The target was L-rhamnose mutarotase from Bacteroidota.

Target sequence: MKRILQFTIICLTAVISNACQRETVQFDEYVFAIQLVNDPIKIQEYIAHHKTVWPEVEAGFRKAGYTSIRLYRFENYVTMVIKVPRGTDIRKIATNEALNTEKIKAWNKLMATYQQGLPGAGTWVAMDKLYEFQNPK

Starting nanobody, numbered sequentially along the chain: QVKLEESGGGLVQAGGSLRLSCAASGRNFFVVADGWFRQTPGKERELVAAITWDGSSTHYADSVKGRFTISRDNAKSTVYLQMNSLKPEDTAVYYCAAKTLFRGWEYWGPGTQVTVSS

This is the structural model for those sequences.
């Protein structure tokens, strides 16, 4: 049944006790969408800014508790995928004081100059999960 | 769209009290905090008090600690600022504002005048 080398962890398959399986870190996922101002020059500037995000901004993300933030682009459409520790309300992370520095405020103001929102929204729009396939194995 | 409208301002003598209200419509998932700012002519807006969307945390400027209390009533979609022991230096236009997840203090009311006479 199992690795004897980890004698301090009791793992049984059918008989126990919790197979103290090494668990993976669990996350909640949030997905957002926005449009960029549809100007090729501004789009290229937006891309360039994300090649080297200001270190203070990334430090703020880490201190506030984001697990990962990813941006994807097609033309002037951008999707942002954020992972946070499971059970975390993303709004608790977003209101962390580590994200309330002058440098991060300046970054957010700069990013806003490239963004125009989706029709009917002046900012990012939260995306609902429509479907998920999960292979049992 | 988030819309904010302040009420409850006016003229009051020093030592008096006022309660400001901020009625909101169109709040959504992205609104993470509400706040009261104040501004006098020729100066920048100053954050006076803030409260998280769920009411679990508050913040106050040092100049108003112990005198002002921010609160919210989510059933009425309204945020309040109770201002006690008012001083002439509290005279300003007071603005309600809403902070959003990615854009900071994005939505603002038109403001309400508070005047504290000596």

Every structure and outcome here came from computer prediction, and nothing was measured in a laboratory.

## Round 1: positions 29, 30 and 106

The binder received leucine in place of Phe29, tryptophan in place of Phe30 and proline in place of Glu106. Computed binding held steady, and the starting design remained the reference, the best design so far.

In CDR1, Phe29 had rested against the target's Tyr30, Ile90 and Arg91, whereas leucine only grazed Arg91. Trp30 kept target Phe32 and Ala126 but traded Trp124 and Val125 for Tyr30. In CDR3, Pro106 sat more closely against target Thr123. Gains and losses may have cancelled.

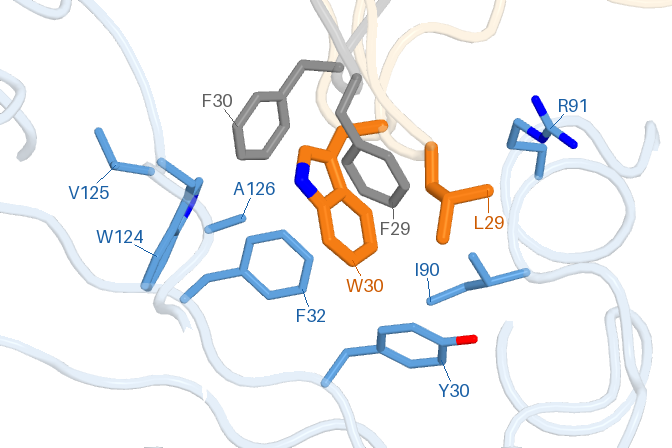
Tryptophan in place of Phe30 and leucine in place of Phe29 near target Tyr30, Phe32 and Arg91, with old side chains gray, new ones orange and target residues blue. Each close-up shows one of several predicted models, with close polar atoms joined by dashes; the text counts only contacts that most of the models share.

## Round 2: positions 32, 53 and 103

With asparagine in place of Val32, glutamate in place of Trp53 and threonine in place of Arg103, the binder was predicted to bind far worse.

Val32 had lain against Arg91 and Thr95 on a target helix, and Trp53 in CDR2 had covered target Asp89, Arg91 and Lys92. Arg103 in CDR3 had hydrogen-bonded to target Gln115. The variant could not be placed reliably, so any of the three might have been responsible.

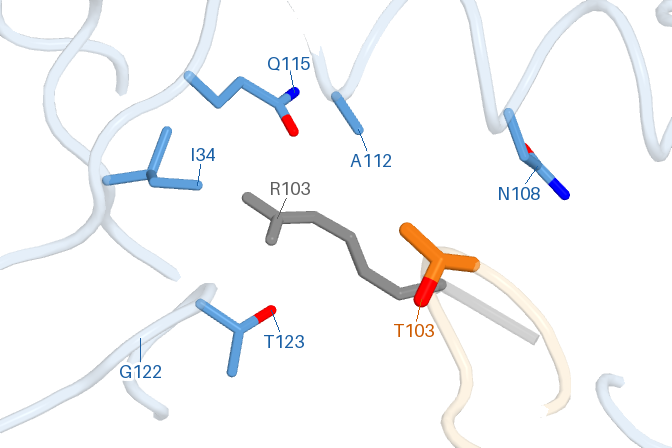
Threonine in place of Arg103 near target Ala112 and Gln115, overlaid on the reference pose.

## Round 3: positions 54 and 106

Glutamate in place of Asp54 and serine in place of Glu106 brought computed binding down.

Asp54 had only brushed target Lys92, and Glu106 had skimmed Gly122 and Thr123. The variant's position was uncertain, and such faint contacts did not explain the decline.

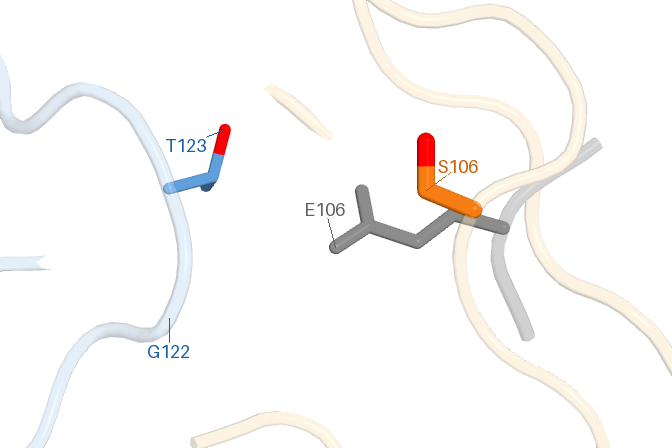
Serine in place of Glu106 beside target Gly122 and Thr123.

## Round 4: positions 53, 56 and 102

This round put arginine in place of Trp53, tyrosine in place of Ser56 and tyrosine in place of Phe102. Computed binding went down sharply.

No dependable pose emerged. Ser56 had lacked a steady contact, but Phe102 in CDR3 had nestled among the target's Phe32, Met80, Ile82 and Trp124, where a hydroxyl could be costly to bury. Arginine at 53 might also have been repelled by target Arg91 and Lys92.

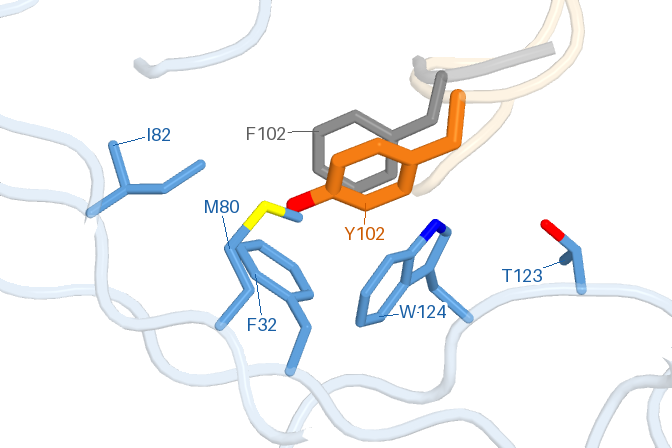
Tyrosine in place of Phe102 near target Phe32, Met80 and Ile82, overlaid on the reference pose.

## Round 5: positions 33 and 107

Given isoleucine in place of Ala33 and asparagine in place of Tyr107, the binder was predicted to bind better and became the reference.

Ala33 in CDR1 had made no lasting contact, while the larger isoleucine reached target Thr95. Neither residue at 107 touched the target steadily. The added nonpolar packing was a plausible cause, though it was not tested alone.

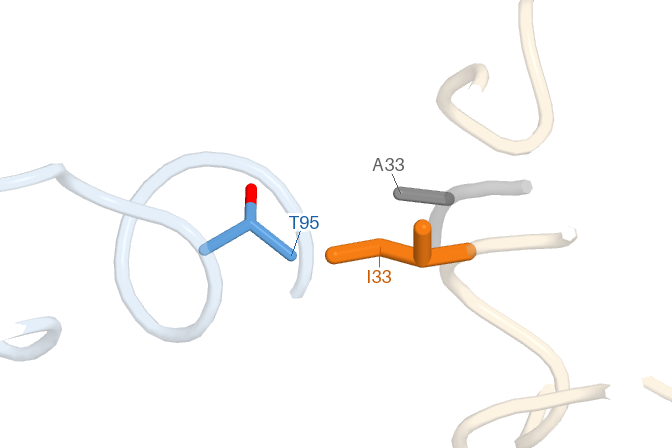
Isoleucine in place of Ala33 beside target Thr95.

## Round 6: positions 101 and 102

Arginine in place of Leu101 came with histidine in place of Phe102, and computed binding went far down.

Leu101 had leaned on target Phe32 and Arg91, next to the hydrophobic cluster around binder Phe102. The new contacts could not be established, but a charge and a polar ring probably suited this oily surface poorly.

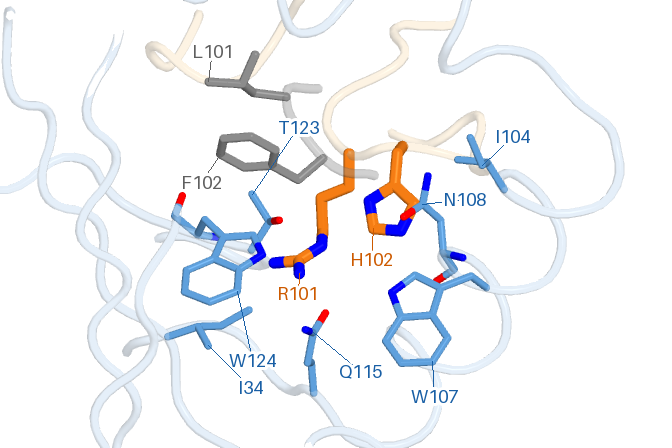
Histidine in place of Phe102 and arginine in place of Leu101 near target Ile34 and Trp124, overlaid on the reference pose.

## Round 7: positions 32 and 102

A binder with serine in place of Val32 and methionine in place of Phe102 was predicted to bind much worse.

It had no trustworthy pose. Serine offered less nonpolar surface to target Arg91 and Thr95. Methionine was still hydrophobic, but a flexible chain may have been a poor stand-in for a flat ring against target Met80 and Ile82.

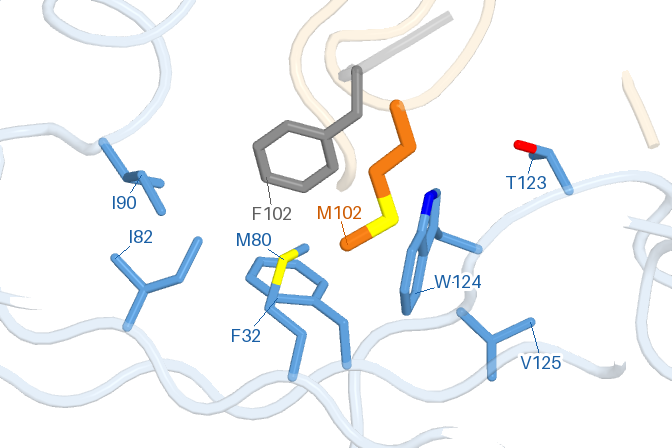
Methionine in place of Phe102 near target Met80, Ile82 and Trp124, overlaid on the reference pose.

## Round 8: positions 29 and 32

Valine in place of Phe29 and isoleucine in place of Val32 sent computed binding up, and both were carried into a new reference.

Ile32 kept target Arg91 and Thr95 and added Ala94, suggesting room for a longer nonpolar side chain. Position 29 moved from target Ile90 and Arg91 to Ala121 and Thr123. Binder Phe30 exchanged target Trp124 and Val125 for Tyr30 and Ile90. Binder Gln1 gained a backbone hydrogen bond with target Gly120, while Ser56 lost its bond to target Lys92. The benefit could have come from anywhere in this rearrangement.

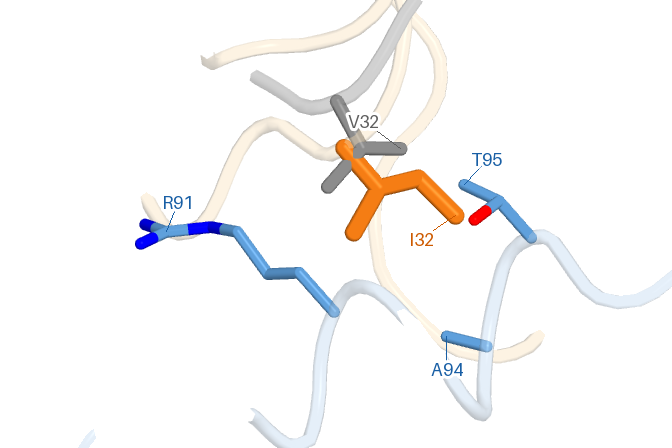
Isoleucine in place of Val32 beside target Arg91, Ala94 and Thr95.

## Round 9: positions 53 and 107

With phenylalanine in place of Trp53 and tyrosine in place of Asn107, computed binding stayed about level, and neither substitution was kept.

The smaller ring covered the same target residues, Asp89, Arg91 and Lys92. Tyr107, unlike asparagine, reached target Thr123 and hydrogen-bonded to the Gly122 backbone. Binder Asn28 gained a backbone bond with target Ala126, while Val31 lost one to target Arg91. New contacts did not guarantee a better prediction.

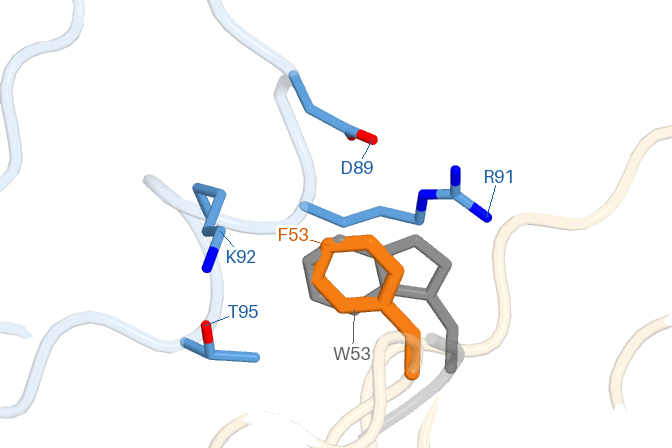
Phenylalanine in place of Trp53 near target Asp89, Arg91 and Lys92.

## Round 10: positions 30, 31 and 53

The substitutions were valine in place of Phe30, isoleucine in place of Val31 and phenylalanine in place of Trp53. Computed binding went up, making this variant the reference.

Of the broad target patch under Phe30, valine retained only Arg91, and Ile31 lost the backbone bond to that residue. Phe53 kept the tryptophan's partners and added target Thr95. Binder Asn28 formed a backbone bond with target Ala126, and Arg103 settled against target Ala112. A smaller residue at 30 may have let the loops seat differently, though the Asn28 bond had also appeared in round 9 without a gain.

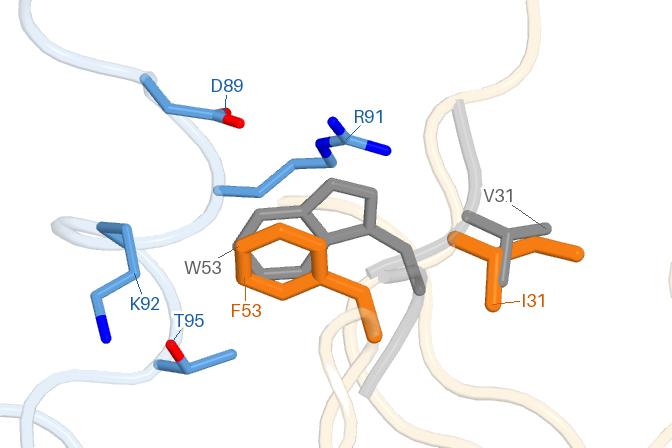
Phenylalanine in place of Trp53 and isoleucine in place of Val31 near target Arg91, Lys92 and Thr95.

## Round 11: positions 54, 56 and 103

Serine in place of Asp54, glycine in place of Ser56 and lysine in place of Arg103 gave a design predicted to bind far worse.

Its placement was unresolved. Asp54 had by now formed a salt bridge with target Lys92, which neutral serine could not reproduce. Lysine kept the charge of Arg103 but lacked its guanidinium group, the likely partner of target Gln115. Ser56 had no stable contact to lose.

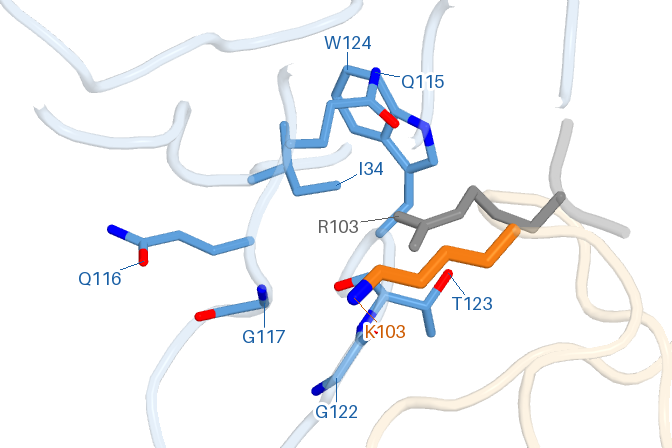
Lysine in place of Arg103 near target Gln115 and Thr123, overlaid on the reference pose.

## Round 12: positions 52 and 101

The binder took asparagine in place of Thr52 and lysine in place of Leu101, and computed binding dropped steeply.

Thr52 in CDR2 had touched target Thr95, and Leu101 had lain on target Phe32. No convincing pose was found. As in round 6, a charge beside that aromatic ring may have been unfavorable, although the loss of threonine's methyl group could also have mattered.

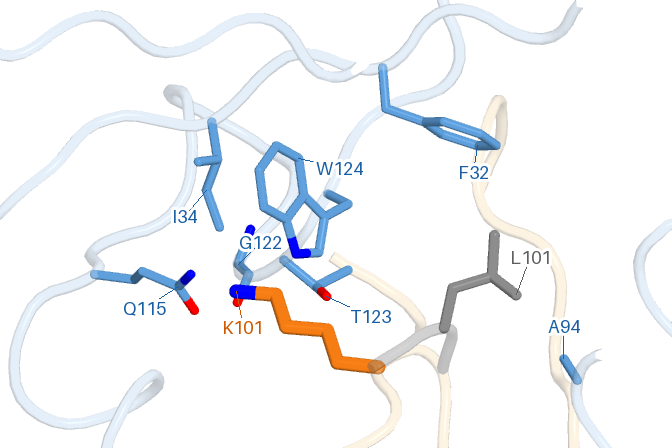
Lysine in place of Leu101 near target Phe32 and Ala94, overlaid on the reference pose.

## Round 13: positions 31, 33 and 103

With methionine in place of Ile31, methionine in place of Ile33 and lysine in place of Arg103, computed binding went down by a wide margin.

Position 31 still only grazed target Arg91, and Met33 loosened the contact with target Thr95. Lys103 left target Ala112 and Gln115 for Thr123 and Trp124, and binder Asn28 lost its backbone bond with target Ala126. Positive charge alone seemed insufficient to preserve the contacts at 103.

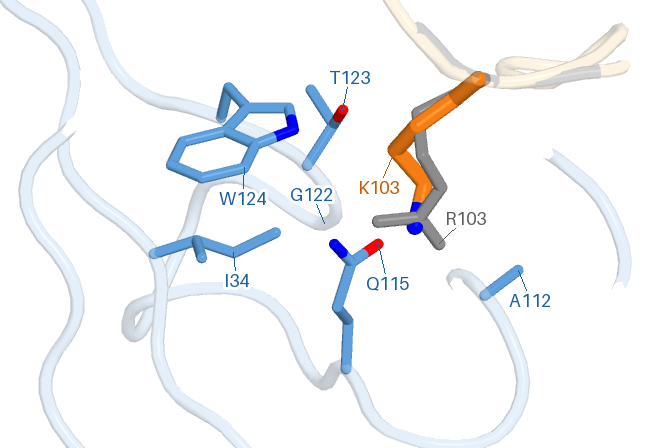
Lysine in place of Arg103 near target Gln115, Thr123 and Trp124.

## Round 14: positions 101 and 102

Alanine in place of Leu101, paired with methionine in place of Phe102, left the binder predicted to bind much worse.

In this reference, Phe102 had occupied a pocket of target Phe61, Tyr66, Ile69, Met80 and Ile82, while Leu101 covered target Phe32. The variant could not be positioned with confidence. Both replacements were nonpolar, suggesting that size and shape mattered as well as hydrophobicity.

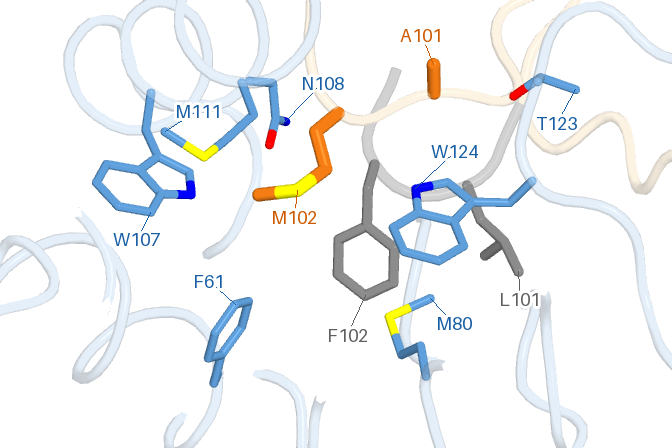
Methionine in place of Phe102 and alanine in place of Leu101 near target Phe61 and Met80, overlaid on the reference pose.

## Round 15: positions 28 and 103

Valine in place of Asn28 and methionine in place of Arg103 produced a large fall in computed binding.

Asn28 had hydrogen-bonded to target Ala126 through both backbone and side chain, and Arg103 had bonded to target Gln115. Neither replacement held a steady contact, and binder Phe102 lost touch with target Phe61. Nonpolar side chains apparently could not stand in for these polar anchors, although their separate roles were unresolved.

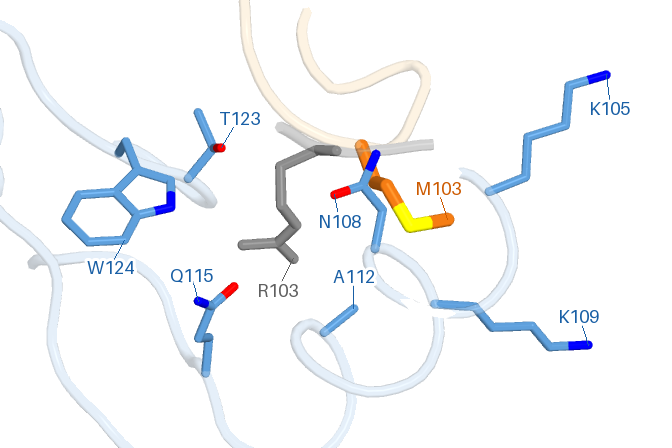
Methionine in place of Arg103 near target Ala112 and Gln115.

## What the predictions favored

The best design came from round 10. It carried Val29, Val30, Ile31, Ile32, Ile33, Phe53 and Asn107, and was predicted to bind far better than the start, with moderate confidence in its modelled interface.

Final sequence: QVKLEESGGGLVQAGGSLRLSCAASGRNVVIIIDGWFRQTPGKERELVAAITFDGSSTHYADSVKGRFTISRDNAKSTVYLQMNSLKPEDTAVYYCAAKTLFRGWENWGPGTQVTVSS

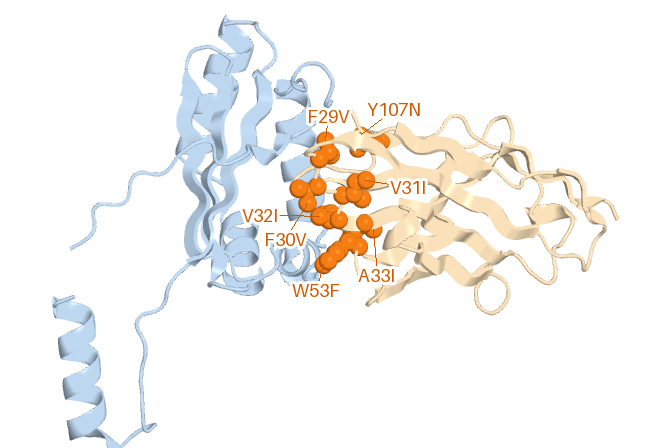
The final complex, with the target pale blue, the binder pale orange and side chains that differ from the start as orange spheres.

Substitutions always came in groups, so the preferences at individual positions remained inferences. In CDR3, the predictions favored Phe102 in the hydrophobic pocket around target Met80 and Ile82, Leu101 against target Phe32, and Arg103 reaching target Gln115. Every variant that altered one of these fared far worse.

Along the target helix bearing Arg91 and Thr95, they favored branched nonpolar side chains at binder positions 32 and 33, an aromatic ring at 53, and Asp54 opposite target Lys92. Valine sufficed at 29 and 30, while Asn28 supplied hydrogen bonds to target Ala126. The choices to avoid were polar residues at 32, charges at 53 or 101, a shortened side chain at 101, and even close chemical relatives of Phe102 and Arg103.